The target is small nuclear ribonucleoprotein G: MSKSGQPPDLKKYMDLKLMIKLNANRVVVGVLRGFDQFMNLVLDNTMEISGNERTEIGMVVIRGNSVAMIEALEPVAPRAQ

The starting design is an 86-residue minibinder: EKTLNVIIFLRKAKSNKIRREDIQLLKDYIEEAKEKPSDLRVEADVYIVDDYGDETGQYKFDNVKKYIKYLRMLIRELEREIKENQ

All structures and binding outcomes described here are computational predictions, and none comes from an assay.

In round 1, swapping Y29H into the starting design greatly boosts predicted binding. The binder's Tyr29, on its first helix, lies against the target's Lys21 and Met69 and hydrogen-bonds to the backbone of target Ala68. Histidine keeps only the Met69 contact, but other binder residues move in: Ile8 now meets target Met69, and Leu25 meets target Lys21 and Met69. The smaller ring may let these neighbors settle against the target, which could be worth more than the lost hydrogen bond. This variant becomes the baseline, the design on which further changes are made.

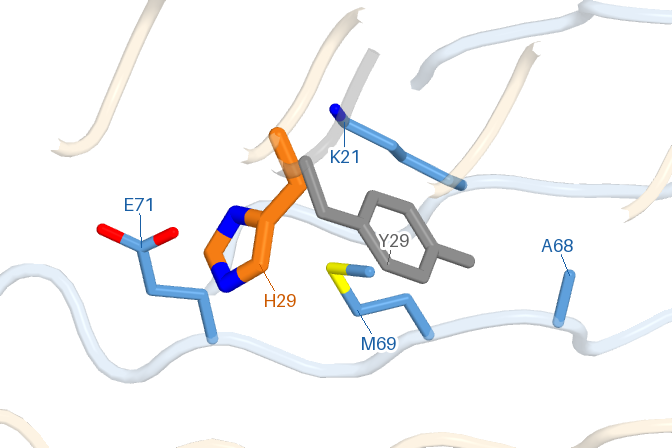
Y29H is shown with the old side chain in gray, the new one in orange, and target Lys21, Ala68, Met69 and Glu71 in blue. In every panel, a dashed line is a polar contact in that particular model; the text follows the consensus of the predictions, so the two can differ.

In round 2, predicted binding with I7N+R80K worsens sharply. Ile7, on the binder's first strand, pairs its backbone with target Ile70 and rests its side chain among target Pro8, Tyr13 and Ile70. Binder Arg80, on the second helix, has no lasting contact with the target. The variant cannot be placed reliably on the target. A polar amide in a nonpolar patch is the likelier cause, though the two changes are not separated. Neither is kept.

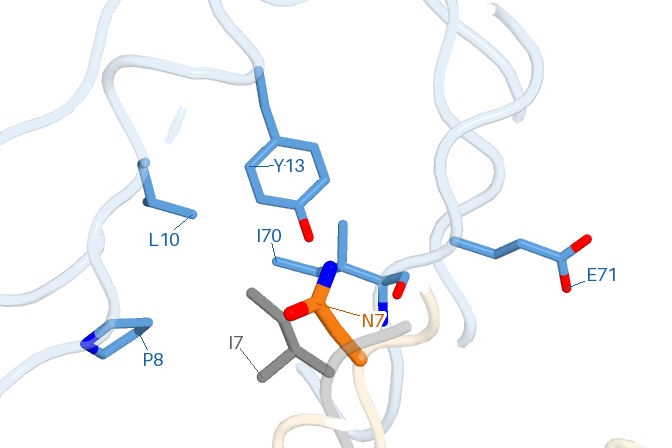
I7N is shown near target Pro8, Tyr13 and Ile70, with the variant laid onto the baseline's pose.

In round 3, the sequence containing N5Q+E32V is predicted to bind far more loosely. The binder's Asn5 touches target Tyr13 and Val76 and pairs its backbone with target Ala72, while Glu32 on the binder's first helix forms a salt bridge with target Lys21. No dependable bound structure emerges for the variant. The longer amide may fit poorly, the salt bridge may be missed, or both. The baseline stands.

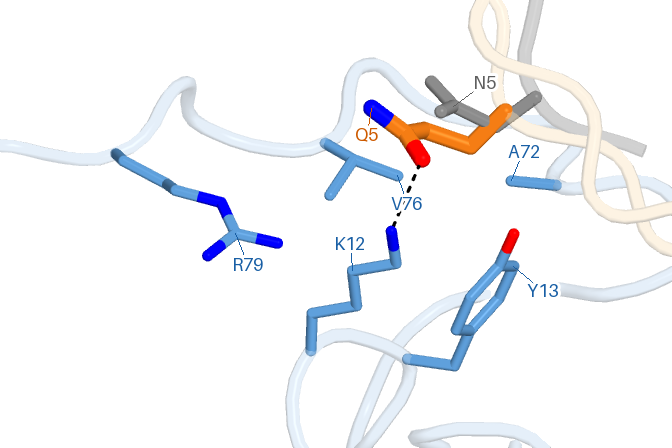
N5Q is shown beside target Tyr13, Ala72 and Val76.

In round 4, H29L+E32L is expected to make a much looser binder than the baseline. The binder's Leu29 still contacts target Met69, but its Leu32 gives up the salt bridge to target Lys21 and only grazes target Met19 and Met69. Binder Asp28 takes over the bridge, while binder Ile8 and Leu25 both lose their hold on Met69. This suggests that a replacement charge pair cannot make up for looser packing, although neither leucine can be blamed alone. Both are dropped.

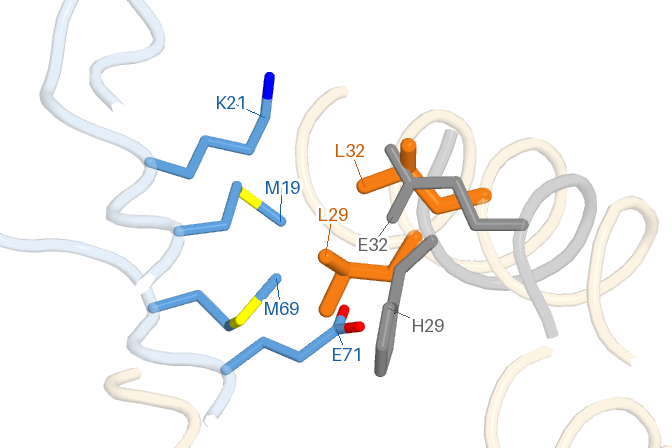
H29L+E32L is shown with target Met19, Lys21, Met69 and Glu71.

The main point about round 5's F9W+L25D is that it severely weakens the modelled interaction. The binder's Phe9 nestles among target Pro8, Met39, Val67, Ala68 and Ile70 and pairs its backbone with Ala68. Binder Leu25 covers target Lys21, Ala68 and Met69. The variant has no trustworthy placement, so the reasons are inferred: tryptophan may be too large for the first site, and aspartate puts a charge against nonpolar groups at the second. Neither change carries forward.

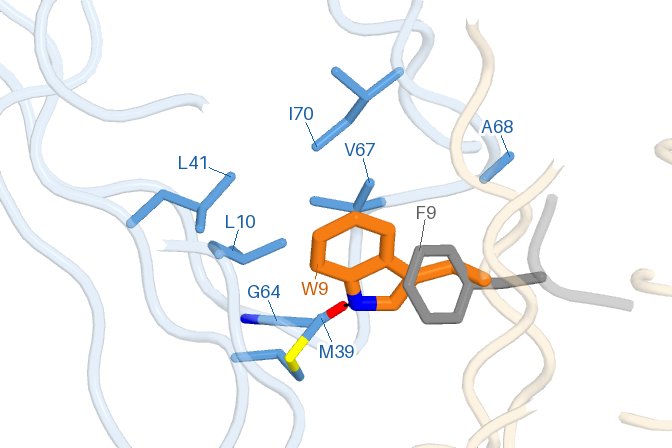
F9W is shown among target Leu10, Met39, Val67, Ala68 and Ile70.

Round 6 brings a binder carrying L4F+F9D, which falls far short of the baseline in predicted binding. In the baseline, binder Leu4 leans on target Glu71 and binder Phe9 fills the hydrophobic site around target Met39. The variant finds no convincing way to dock. Trading that aromatic ring for a carboxylate, which is costly to remove from water, is a plausible cause, but the effect of Phe4 is unknown. The baseline is unchanged.

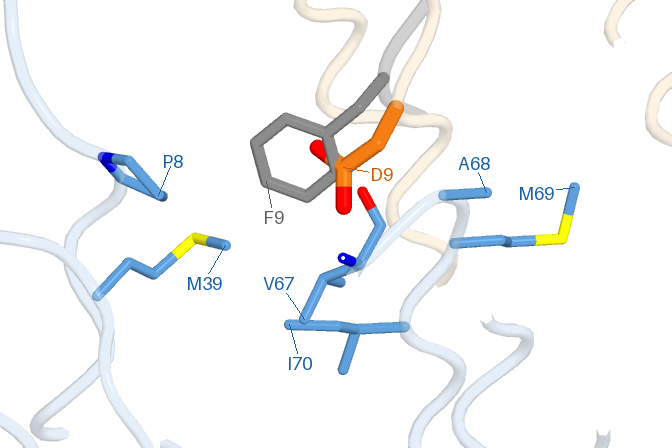
F9D is shown near target Pro8, Met39, Val67 and Ile70, with the variant superimposed on the baseline's pose.

In round 7, swapping L4K+F9Y into the baseline badly impairs predicted binding. The binder's Lys4 adds a salt bridge to target Glu71 and a hydrogen bond to the backbone of target Ala72. Its Tyr9 keeps the backbone pairing and the contacts with target Pro8 and Met39, but no longer packs against target Val67, Ala68 or Ile70. Elsewhere, binder Arg11, Asp45 and Asp54 pick up target Asn65, Lys12 and Gly5, respectively, while binder Lys36 loses its bridge to Glu71 and binder Leu25 leaves target Met69. The new polar contacts apparently do not repay these losses, and the pair is set aside.

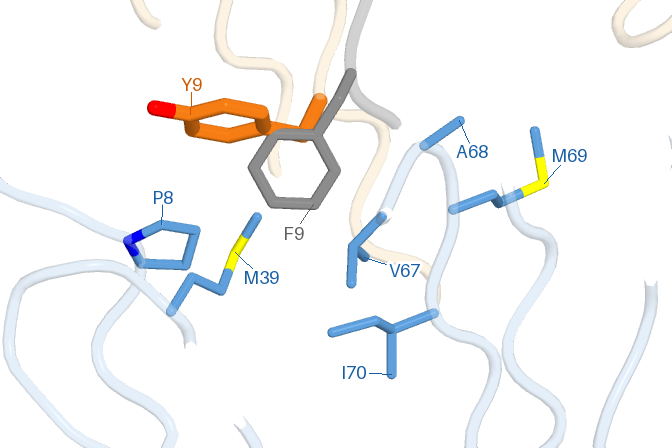
F9Y is shown with target Pro8, Met39, Val67, Ala68 and Ile70.

In round 8, computed binding with F9V+E32Y drops steeply. Valine is nonpolar but probably too short to span the target surface from Pro8 to Val67 as binder Phe9 does. Tyrosine at binder position 32 lacks the charge that pairs with target Lys21. Either loss could matter, and the bound arrangement is too uncertain to tell them apart. Both changes are discarded.

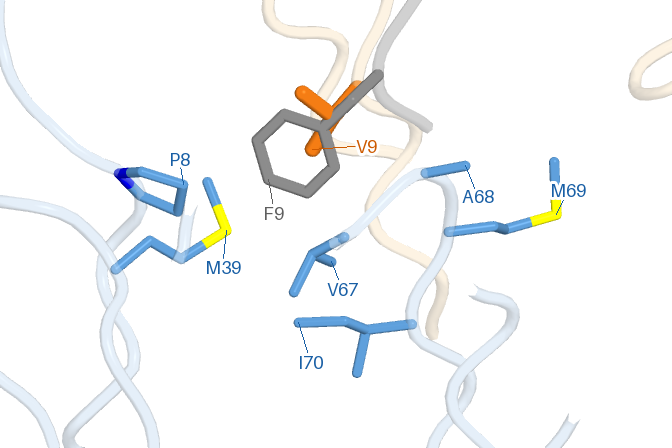
F9V is shown facing target Pro8, Met39, Val67 and Ile70.

In round 9, the sequence containing N5K is predicted to hold the target much more loosely. The binder's Lys5 preserves the asparagine's contacts with target Tyr13 and Val76 and its backbone bond to target Ala72. What differs is a positive charge close to target Lys12, so repulsion is the natural reading: a side chain can keep its packing and still clash electrostatically. The baseline keeps Asn5.

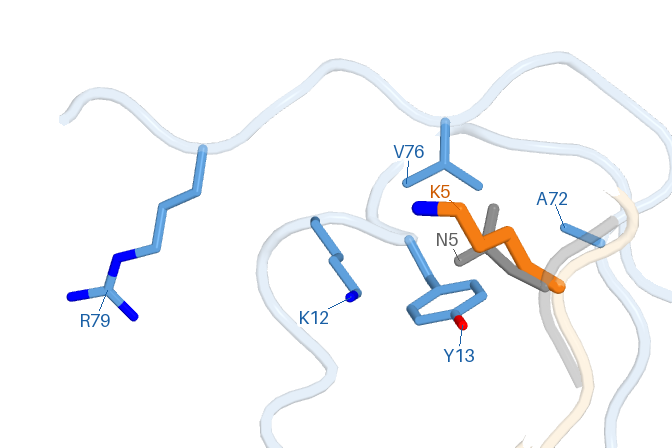
N5K is shown alongside target Lys12, Tyr13, Ala72 and Val76.

In round 10, I7N+F9K is expected to give a far looser binder than the baseline. Binder Ile7 and Phe9 project from the same face of the first strand and share target Pro8 and Ile70. With an amide and a charged amine in their places, no reliable complex forms in the model, presumably because that face no longer matches the target's hydrophobic surface. Neither change is retained.

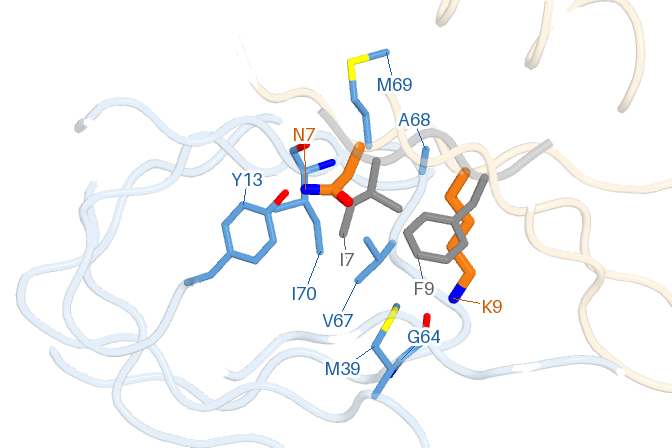
I7N+F9K is shown near target Tyr13, Met39, Val67 and Ile70, with the variant laid onto the baseline's pose.

What matters about round 11's I8V+F9Y is that it greatly weakens the predicted interaction. Binder Ile8 sits against target Met69, whereas the shorter valine only brushes target Ala68 and Met69. Binder Tyr9 again loses the packing on target Val67, Ala68 and Ile70. Binder Leu25 also leaves Ala68, while binder Arg11 and Asp45 gain target Asn65 and Lys12. The repeated pattern suggests that the site accommodates a hydroxyl poorly, though F9Y is never tested alone. The baseline stays.

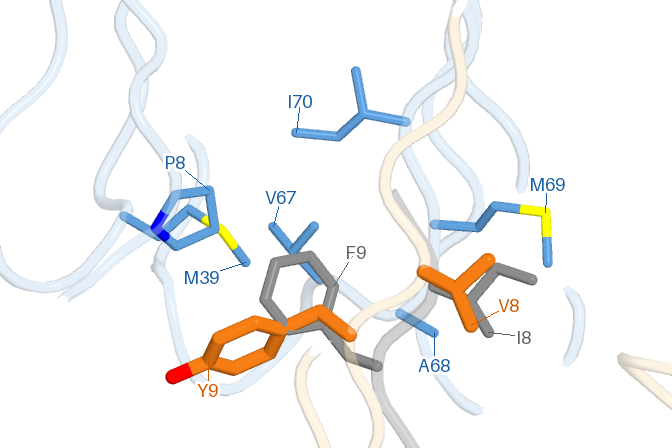
I8V+F9Y is shown with target Pro8, Met39, Ala68 and Met69.

Round 12 brings a binder carrying L25M, which roughly matches the baseline in predicted binding. The binder's Met25 keeps leucine's contacts with target Lys21 and Met69 but not the one with target Ala68. A flexible nonpolar side chain of similar size seems to do much the same job on this helix. With no clear gain, the baseline keeps Leu25.

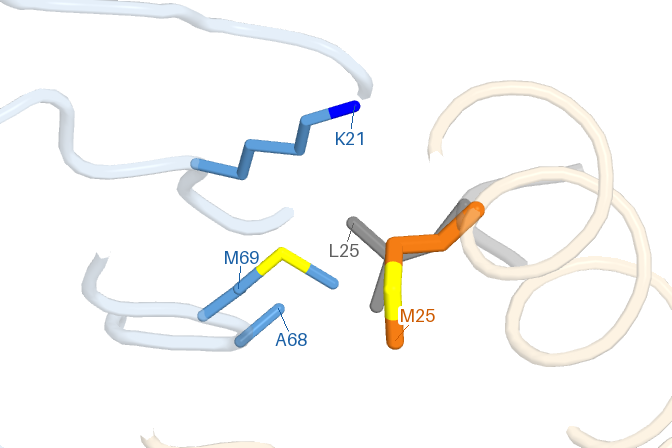
L25M is shown against target Lys21, Ala68 and Met69.

In round 13, swapping I7F into the baseline impairs predicted binding. The binder's Phe7 retains all of isoleucine's partners and reaches further, to target Leu10 and Met39, and binder Asp45 gains a bridge to target Lys12. However, binder Asn5 loses target Tyr13 and binder Val6 loses target Glu71. The larger ring may win its extra contacts by unseating the neighboring stretch of strand. Ile7 remains.

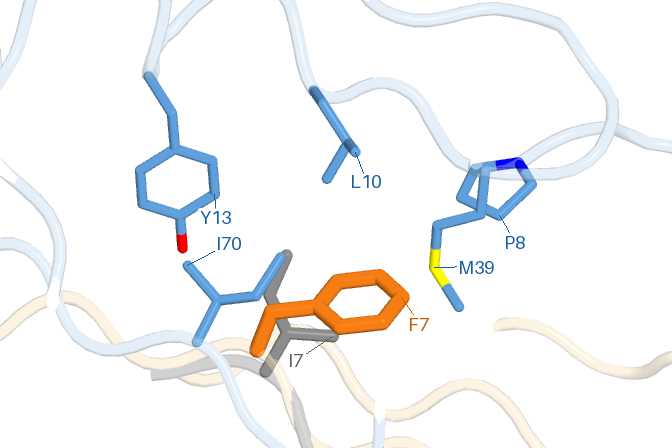
I7F is shown among target Pro8, Leu10, Tyr13, Met39 and Ile70.

In round 14, modelled binding with I8Y worsens greatly. Tyrosine at binder position 8 touches target Met69 just as isoleucine does, so the contacts do not explain the result. One possibility is that a compact, branched side chain better suits the space between the binder's strand and helix. The change is dropped.

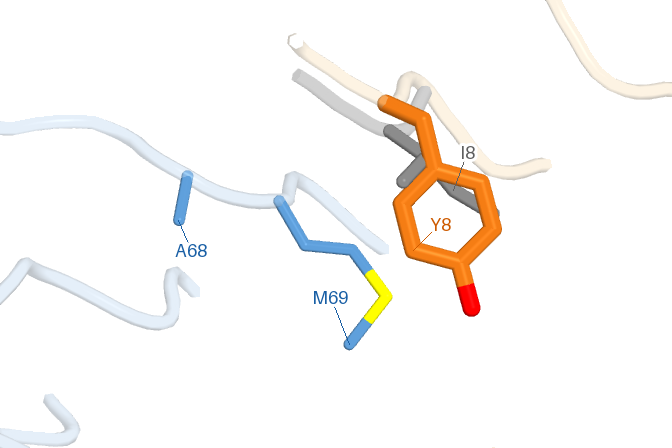
I8Y is shown next to target Ala68 and Met69.

In round 15, the sequence containing F9E+Y47E is predicted to bind far less tightly. Tyr47, on the binder's second strand, lies against target Pro7 and Pro8 and hydrogen-bonds to the backbone of target Gln6, while binder Phe9 also contacts Pro8. The variant yields no credible bound structure. Two carboxylates are probably poor substitutes for aromatic rings around these prolines, though their separate costs are unknown. Neither is adopted.

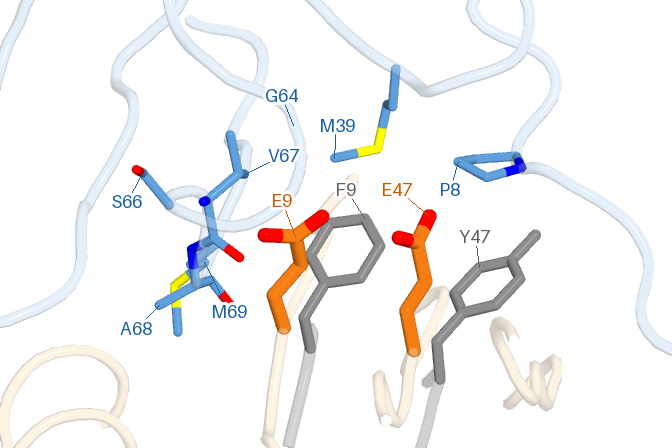
F9E+Y47E is shown near target Pro8, Met39, Val67 and Ala68, with the variant overlaid on the baseline's pose.

In round 16, L25M+D54V is expected to make a tighter binder than the baseline. Here binder Met25 contacts target Lys21, Ala68 and Met69, as leucine does. On the binder's third strand, Asp54 only skims target Ser4 and Gly5, and Val54 skims those and target Lys3. Since L25M alone is about neutral, the gain seems to come from D54V or from the combination, but such faint contacts do not show why. Both changes enter the baseline.

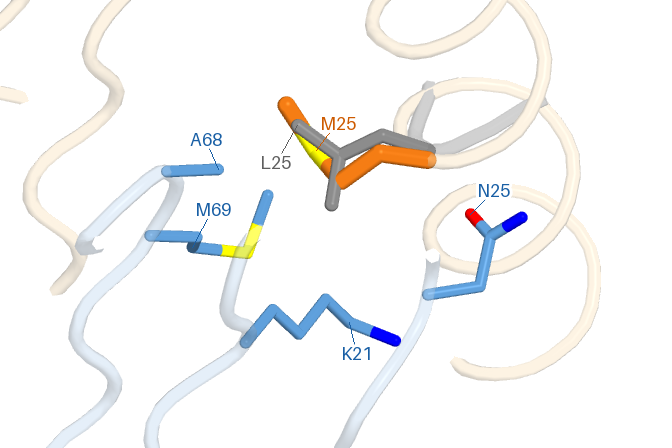
L25M is shown with target Lys21, Asn25, Ala68 and Met69.

The thing to know about round 17's E1S+D45E is that it strengthens the predicted interaction. Binder position 1 has no persistent target contact as either residue. On the binder's second strand, Asp45 has none in the baseline, whereas Glu45 forms a salt bridge with target Lys12. The extra methylene plausibly brings the charge within easier reach, although a contribution from Ser1 cannot be excluded. Both changes are kept.

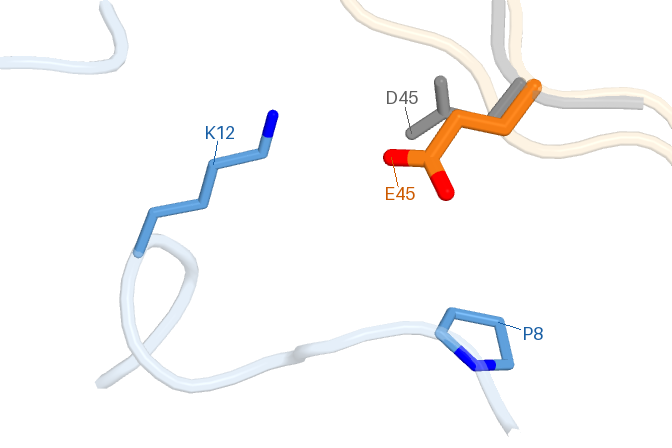
D45E is shown beside target Pro8 and Lys12.

The best design overall carries E1S+L25M+Y29H+D45E+D54V and is predicted to bind far better than the start, with a confidently modelled interface: SKTLNVIIFLRKAKSNKIRREDIQMLKDHIEEAKEKPSDLRVEAEVYIVDDYGVETGQYKFDNVKKYIKYLRMLIRELEREIKENQ

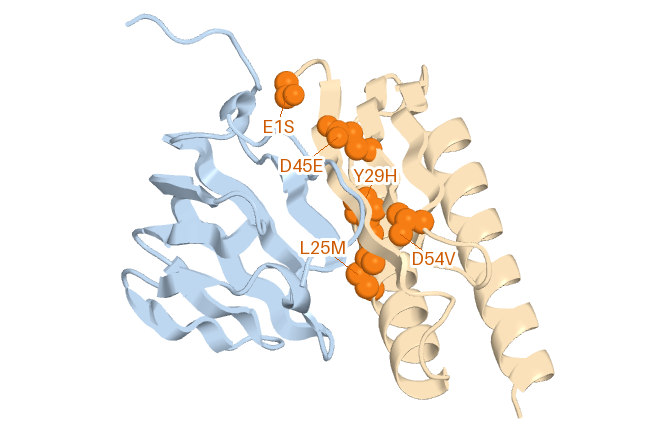
The whole final complex is shown with the target in pale blue, the binder in pale orange, and the side chains that differ from the start as orange spheres.

The predictions favor a binder that lays a strand along the target's Ala68 to Ala72, with binder positions 5, 7 and 9 making backbone hydrogen bonds to target Ala72, Ile70 and Ala68. The binder's Ile7 and Phe9 cover the hydrophobic surface around target Pro8, Tyr13, Met39, Val67 and Ile70. Every variant that alters either fares worse, although position 9 is only ever changed along with another. Isoleucine is preferred at binder position 8, and a small neutral asparagine at position 5.

On the binder's first helix, the predictions favor histidine over tyrosine at 29 and leucine or methionine at 25, which join binder Val6 and Ile8 around target Met69. Complementary charges line the edges of the best design, where binder Glu32, Lys36 and Glu45 pair with target Lys21, Glu71 and Lys12. That design also keeps its aromatic Tyr47 against target Pro8 and has valine at 54, though neither is tested alone.

The predictions argue against polar or charged side chains at binder positions 7 and 9, larger rings at 7 through 9, and a positive charge beside target Lys12. They also disfavor gaining a peripheral salt bridge at the expense of close packing along the paired strands and around target Met69.